The binder covers a surface of the copper chaperone PCu(A)C from Aurantimonadaceae that is built from strands and their adjoining loops, mixing hydrophobic side chains with charged ones. The binder is a nanobody, numbered sequentially along its chain rather than by an antibody convention. All structures and effects described here are computed, not measured.

Target sequence: MFGRIAPLLATTATLLAQSSIGLSAGTQEPQRSAEVVVEHADLIISSNSDDPSLEGYLVIWNGTDQSTSITDMRSSAFEEITFVQTVKTKGEARVVVQETLSIPAHSELLMRPGGVFLSIDPGKLALRVGEQVSLEILYANGTSAEVAAMIKPDGAALEDHHHGMPQTGRP

Starting nanobody: QVQLVESGGGLVQAGDSLRLSCAASGRTSSILQMGWFRQAPGKERERVASILKISGYTDYADSVKGRFTISRDNAKRTLYLQMNTLKPEDTAVYYCAAWDKNGDDYWGQGTQVTVSS

The two are predicted to dock like this:
């Protein structure tokens, strides 16, 4: 006889540990920022070193009560960054250039190959998989943000979740 | 200034497979997207498939989805169209196309594909 406190105490502790981990369906708790935040930034680089180019994929959350727009994006690592969008009309998908990218209030911009993404000309700079580059994002209200983006090989799966930086803090 | 040259067209029977190739040369670093189009006699040119240069994201016309596969070998600057389970309705001149950052289009001369019953 355990003469003891109900086993429910152990169940309670287990419950707390499990429900807060990872992306779970249902009542997930992660509150999003009340500001504009870049949550993720990946760049995919061409495998052809004689024809270098990159595509950029960011996740940007607008937690404010106002719509915002990205009017420009720059990096000292690149010659040119162009906003592009896949537009589907009458079953035909074309990639077209956009001058600005709008993010409505309380919404995210999720860049994906079948939607909005960055086309990047690296110019003369030699870039390698695994390097980070800095992107400067200019907003219509005159503010800016600077974010680090990771260079990945072409064919890499795009991640729109945190996967825990597997090599962070190693070396 | 991009040049596109198609090859691999021909006469085949319904149910056969065929692979088209498109060799790209010149200043290809500015290309955003490539694709295959086709035009049957008396019809408007229609998109068959497209592919993004780097990520390799693909999009297909409904009429070819599941039968055709677009792919690109970036190292060889070559675009492919694998056409399986060909039908007489697939008979057309097939064109390779590319679009660059400046809004310019580039087109090949086309290659004839004829599918007999």
């Amino acid at each position: 006889m355990f003469g003891r406190i109900a086993p429910l105490l152990a169940t309670t502790a287990t419950l707390l540990a499990q429900s807060s981990i990872g992306l779970s369906a249902g009542t997930q708790e992660p509150q999003r920022s009340a500001e504009v935040v870049v949550e993720h930034a990946d760049l995919i680089i061409s495998s052809n070193s004689d024809d270098p180019s990159l595509e950029g994929y960011l996740v940007i959350w607008n937690g404010t009560d106002q719509s915002t727009s990205i009017t420009d994006m720059r990096s000292s690592a690149f010659e040119e960054i162009t906003f592009v969008q896949t537009v589907k009309t009458k079953g035909e998908a074309r990639v077209v250039v956009q001058e600005t990218l709008s993010i409505p209030a309380h919404s995210e911009l999720l860049m994906r190959p079948g939607g909005v993404f960055l086309s990047i000309d690296p110019g003369k700079l030699a870039l390698r998989v695994g390097e980070q580059v800095s992107l400067e994002i200019l907003y219509a209200n005159g503010t800016s943000a600077e974010v680090a983006a990771m260079i990945k090989p072409d064919g890499a799966a795009l991640e729109d979740h945190h996967h825990g930086m597997p090599q962070t803090g190693r070396p | 200034q991009v040049q596109l040259v198609e090859s691999g067209g021909g006469l085949v029977q319904a149910g056969d497979s065929l692979r088209l190739s498109c060799a790209a040369s010149g200043r290809t670093s500015s290309i955003l997207q490539m694709g295959w189009f086709r035009q049957a006699p008396g019809k408007e040119r229609e998109r068959v498939a497209s592919i993004l240069k780097i990520s390799g994201y693909t999009d297909y016309a409904d009429s070819v989805k599941g039968r055709f596969t677009i792919s690109r070998d970036n190292a060889k600057r070559t675009l492919y169209l694998q056409m399986n389970t060909l039908k007489p309705e697939d008979t057309a001149v097939y064109y390779c196309a590319a679009w660059d950052k400046n809004g310019d289009d580039y087109w090949g001369q086309g290659t004839q594909v004829t599918v007999s019953s």

Each step mutates the parent sequence, the best design so far, and is compared with it.

## Step 1: K53L

Lys53, in the binder's CDR2, forms a salt bridge with the target's Asp51. With K53L, predicted binding is reduced and no reliable pose emerges. Leucine cannot pair with a carboxylate, which may explain the loss.

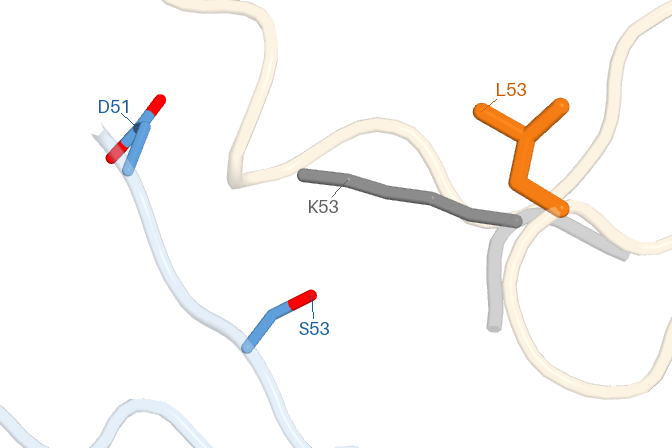
K53L near Asp51 and Ser53 of the target, with the old side chain gray, the new one orange and target residues blue. The close-ups each come from a single predicted structure, whose polar contacts are dashed; the description keeps to bonds found in a majority of the models.

## Step 2: Y57D

Y57D replaces a CDR2 tyrosine that rests against the target's Pro113 and Gly114. The variant ranks worse, and its placement is uncertain. A small, charged aspartate is probably a poor substitute for a ring on this nonpolar loop.

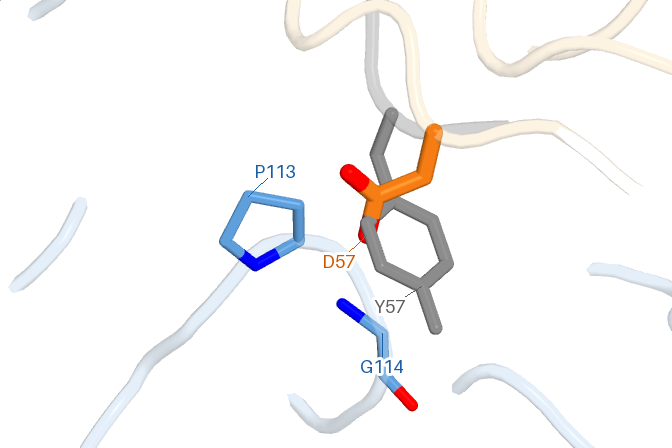
Y57D beside the target's Pro113 and Gly114.

## Step 3: S29D, L52I and D59P

In CDR1, the backbone of Ser29 hydrogen-bonds to the target's Asp51. In CDR2, Leu52 contacts target Pro113 and Phe117, and Asp59 contacts target Ala93. Mutating all three weakens predicted binding. With no dependable pose, charge repulsion at position 29 and backbone strain from proline remain conjectures.

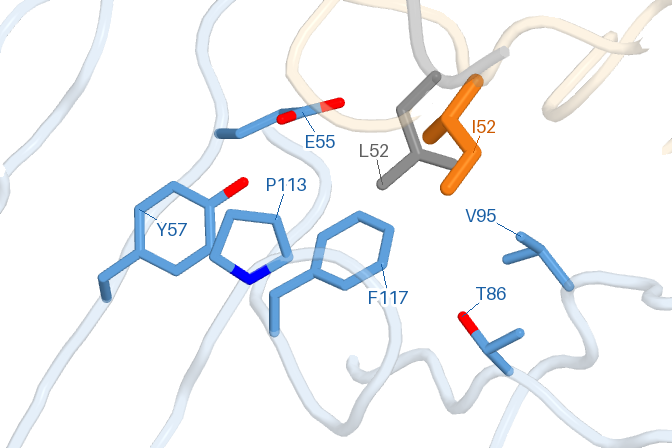
L52I among target residues including Val95, Pro113 and Phe117.

## Step 4: T28Y, L52F and Y57F

The binder's Thr28 hydrogen-bonds to target Asp51, while its Leu52 and Tyr57 flank target Pro113. Predicted binding is essentially unchanged by these mutations, so the parent sequence stays. Tyr28 bonds to Asp51 through its backbone, Phe52 reaches target Thr86, Gly114 and Phe117, and Phe57 keeps the tyrosine's contacts. Gains may offset losses, which include the salt bridge from binder Lys53, evidently dispensable here.

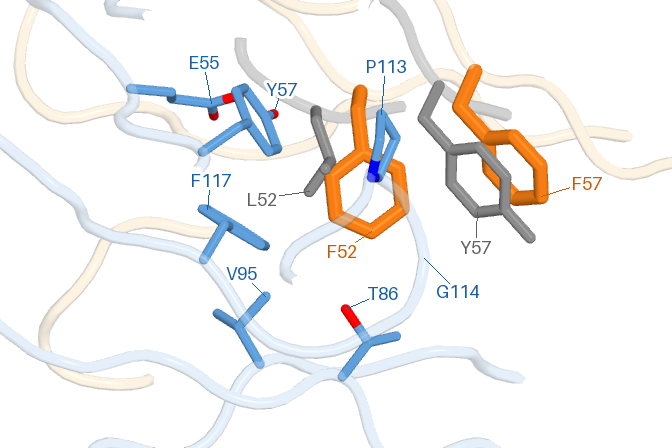
L52F and Y57F with the target's Thr86, Pro113, Gly114 and Phe117.

## Step 5: L52R and K101R

Arginines replace the binder's Leu52, against target Pro113 and Phe117, and CDR3 Lys101, which only grazes target Glu80, Val97 and Asp121. Predicted affinity is lower, and the complex is poorly defined. Burying a charge at position 52 may be costly, but neither mutation is isolated.

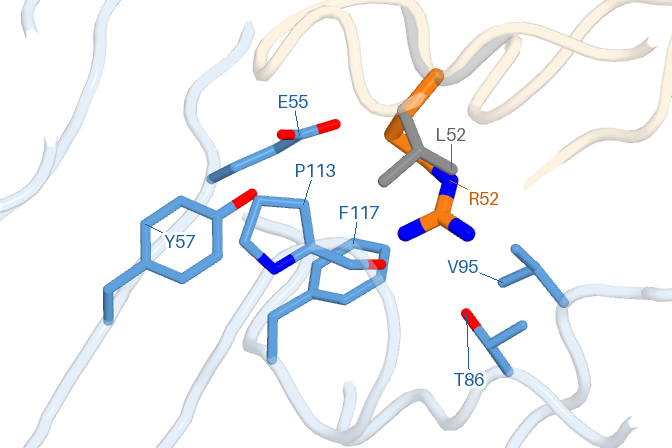
L52R, laid onto the parent's pose, near the target's Glu55, Pro113 and Phe117.

## Step 6: K53L, I54V and S55G

These CDR2 mutations alter Lys53, paired with target Asp51; Ile54, nestled among target Ile44, Ser46, Ser53 and Glu55; and Ser55, against target Pro113. The latter two also make backbone hydrogen bonds to Glu55. The design ranks far worse and lacks a credible pose. K53L is already unfavorable alone, and the shorter valine may add a packing defect.

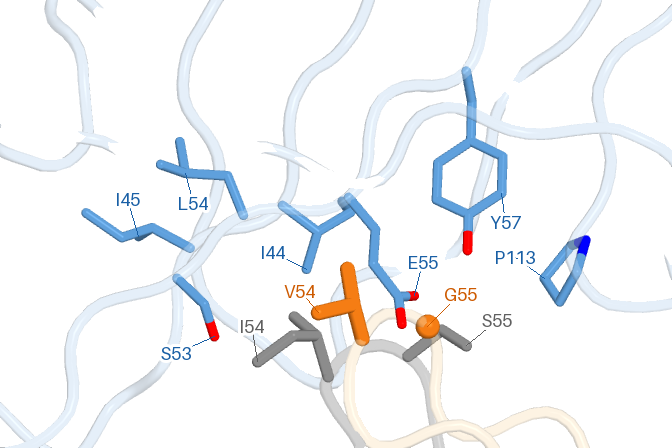
I54V and S55G, laid onto the parent's pose, near the target's Ile44, Glu55 and Pro113.

## Step 7: S30R

Ser30 in CDR1 has no steady contact with the target. S30R improves predicted binding and enters the parent sequence. Arg30 forms a salt bridge with target Glu80, and binder Lys101 gains a hydrogen bond to target Ser119. The long, positive side chain appears to reach an acidic patch that serine cannot.

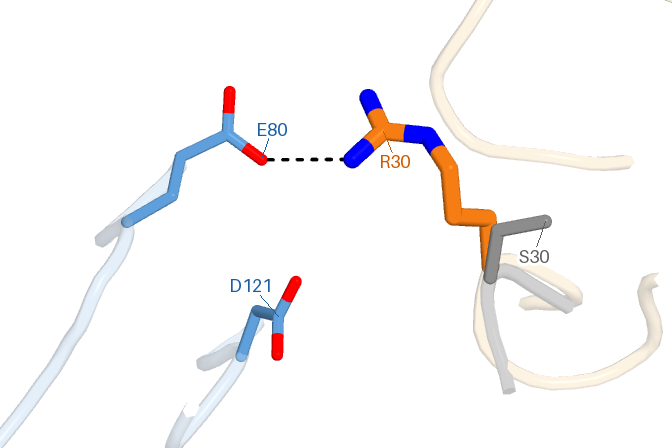
S30R with the target's Glu80 and Asp121.

## Step 8: S29A

S29A removes the hydroxyl from a binder residue whose backbone bonds to target Asp51. Predicted binding is weaker. Alanine retains that bond, so the contacts do not explain the result.

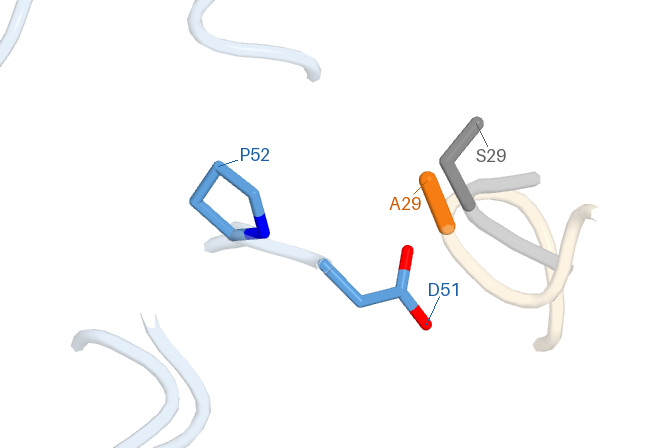
S29A beside the target's Asp51 and Pro52.

## Step 9: N102R

Asn102 in CDR3 makes no lasting target contact. The N102R variant ranks worse. The new arginine finds no partner either, and binder Arg30 loses its salt bridge with target Glu80, perhaps disturbed by the added positive charge.

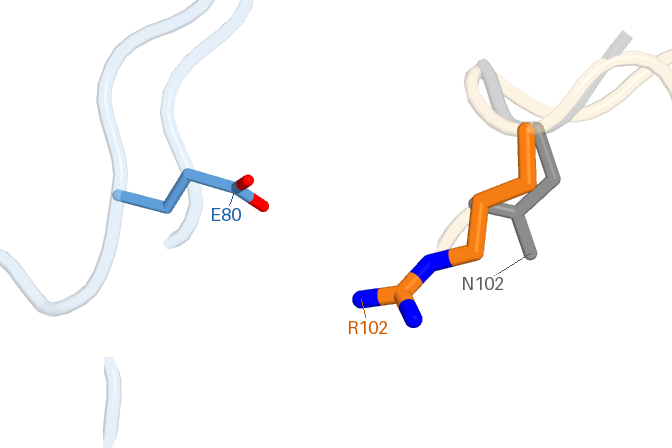
N102R with the target's Glu80.

## Step 10: S50D, L52R and I54T

In CDR2, Ser50 brushes target Ala93, Leu52 lies on target Val95, Pro113 and Phe117, and Ile54 fits against target Ile44 and its neighbors. The triple mutant ranks about level with the parent sequence and is not adopted. In a shifted pose, Asp50 and Arg52 form salt bridges with target Lys88 and Glu55, respectively, and Thr54 hydrogen-bonds to target Ser53. Binder Gln33, however, loses its hydrogen bonds to the target backbone, suggesting an even exchange.

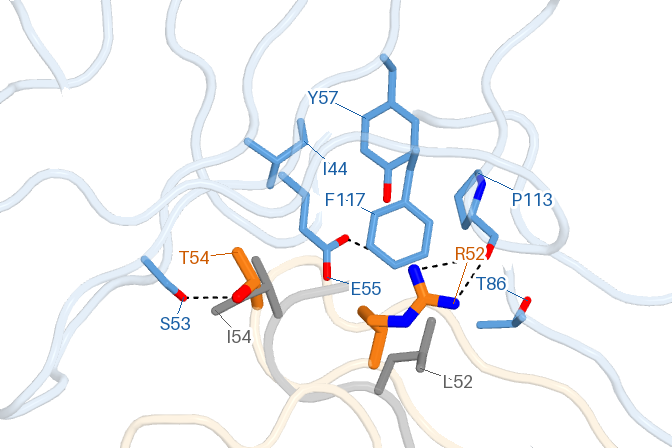
I54T and L52R with the target's Ile44, Ser53, Glu55 and Phe117.

## Step 11: R30G and D59V

Both binder residues make salt bridges in the parent sequence, Arg30 with target Glu80 and Asp59 with target Lys88. Predicted affinity is much lower after the pair of mutations. Gly30 has no stable contact, and Val59 keeps only the packing on target Ala93. Losing both charge pairs is the likely cause.

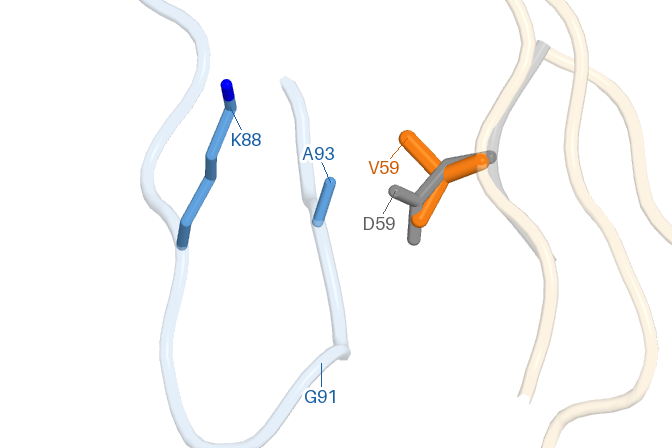
D59V near the target's Lys88, Gly91 and Ala93.

## Step 12: R30Q, G56W and Y57Q

The binder's Arg30 pairs with target Glu80, its Gly56 has no regular partner, and its Tyr57 covers target Pro113 and Gly114. Together these mutations sharply reduce predicted binding, leaving no trustworthy pose. The lost charge, the lost ring and the bulk of tryptophan could each contribute.

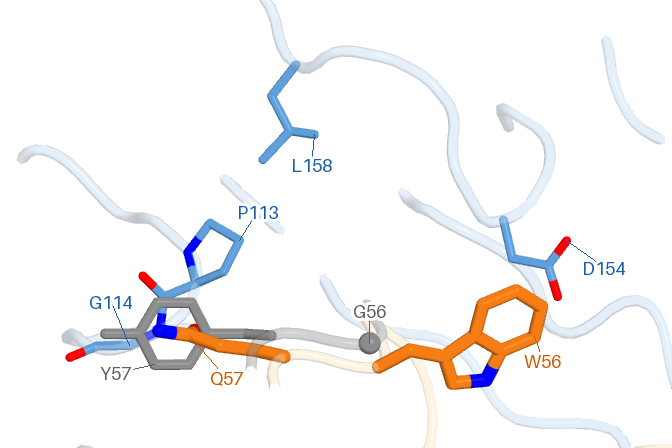
Y57Q and G56W near the target's Pro113, Gly114, Asp154 and Leu158.

## Step 13: L32T

Leu32 in CDR1 sits on the target's Val84 and Val95. L32T alone makes predicted binding much weaker, and the binder's position becomes uncertain. Shorter and more polar, threonine probably cannot cover the two valines.

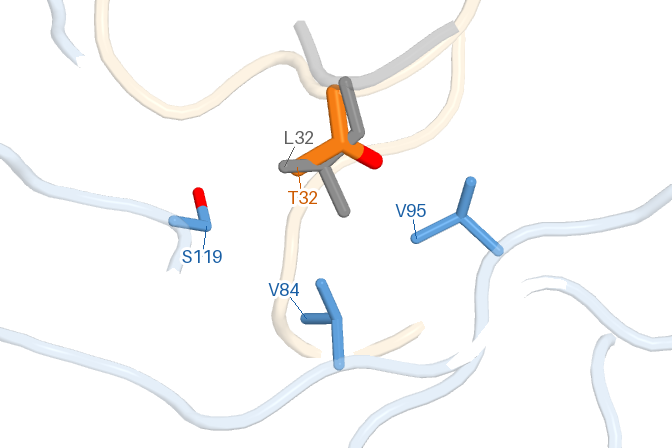
L32T with the target's Val84, Val95 and Ser119.

## Step 14: R30Y and Q33E

These CDR1 mutations replace Arg30, the partner of target Glu80, and Gln33, which hydrogen-bonds to the backbone of target Ala93 and Val95. The result ranks far worse, without a convincing pose. Tyrosine cannot form the salt bridge, and glutamate lacks glutamine's hydrogen-bond donor, so either may be responsible.

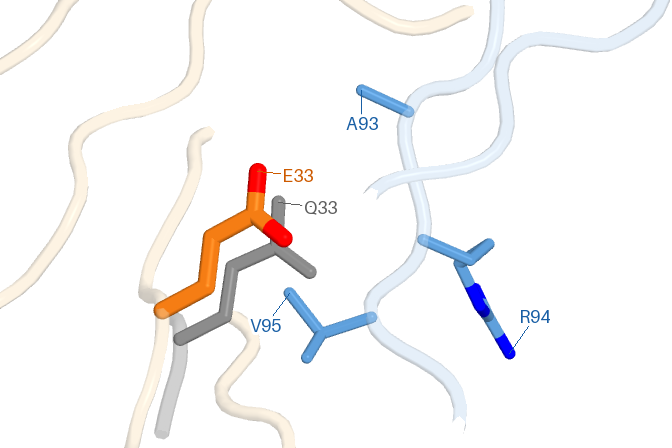
Q33E beside the target's Ala93, Arg94 and Val95.

## Step 15: D105L

Asp105 in CDR3 has no persistent contact with the target. D105L lowers predicted affinity. Leucine gains no contact, and binder Asn74 loses its backbone hydrogen bond to target Asn48. The cause is unclear, although the aspartate may offer some attraction to target Arg94.

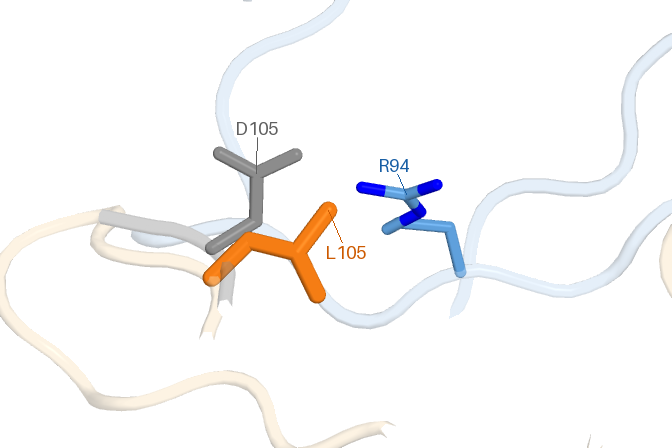
D105L with the target's Arg94.

## Step 16: S29A, L52I and K101T

The binder's Ser29 bonds to target Asp51, its Leu52 contacts target Val95, Pro113 and Phe117, and its Lys101 bonds to target Ser119. Predicted binding is much stronger with this combination, which becomes the parent sequence. The pose shifts, placing Ala29 against target Asp121, Ile52 on Val95 and Phe117, and Thr101 on target Thr82. Binder Arg27 and Arg30 gain salt bridges with target Asp121 and Glu79, respectively. Since S29A alone is unfavorable, the benefit may arise from this reseating of CDR1, but no single mutation can be credited.

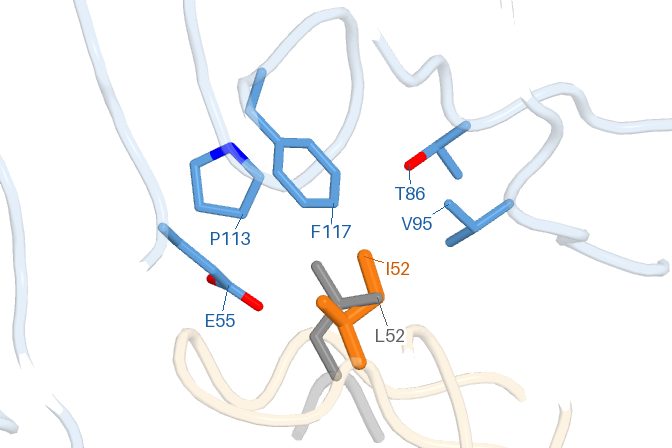
L52I with the target's Val95, Pro113 and Phe117.

## Step 17: S55G and Y57F

In CDR2, Ser55 makes a backbone hydrogen bond to target Glu55 and touches target Pro113, while Tyr57 lies over Pro113 and Gly114. The double mutant ranks better and is carried forward. Gly55 keeps the backbone bond, and Phe57 adds target Thr86 to the ring's contacts. Trimming both side chains may let the loop settle more snugly, though their contributions are not separated.

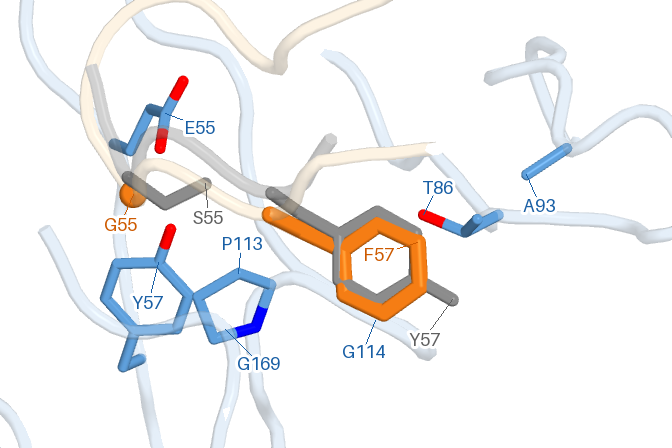
Y57F and S55G with the target's Glu55, Thr86, Pro113 and Gly114.

## The resulting interface

The best design carries S29A, S30R, L52I, S55G, Y57F and K101T. It ranks far better than the starting nanobody, and its interface is predicted with confidence.

Final nanobody: QVQLVESGGGLVQAGDSLRLSCAASGRTARILQMGWFRQAPGKERERVASIIKIGGFTDYADSVKGRFTISRDNAKRTLYLQMNTLKPEDTAVYYCAAWDTNGDDYWGQGTQVTVSS

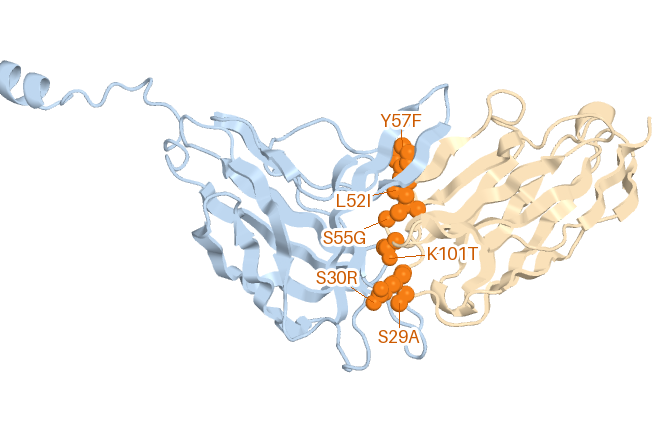
The final complex, with the target pale blue, the binder pale orange and side chains that differ from the start as orange spheres.

The predictions favor a hydrophobic center bordered by matched charges. At the center, binder Leu32 covers target Val84 and Val95, Ile52 meets Val95, Pro113 and Phe117, and an aromatic ring at binder position 57 lies over target Pro113 and Gly114. Binder Ile54 packs against target Ile44, and the backbone at binder positions 54 and 55 bonds to target Glu55. Glutamine at binder position 33 supplies hydrogen bonds to the strand carrying target Ala93 and Val95.

At the border, the target's Glu79, Glu80 and Asp121 suit arginine at binder position 30, supported by Arg27. The final model also pairs binder Arg77 with target Asp51, and binder Asp105 with target Arg94.

The predictions disfavor a small polar residue at binder position 32, aspartate at 57, leucine at 53 or 105, and arginine at 102. Every combination that removes Arg30 also ranks far worse. Positions 29 and 52 appear to depend on context, so their side chains are best judged together with their neighbors and the pose they produce.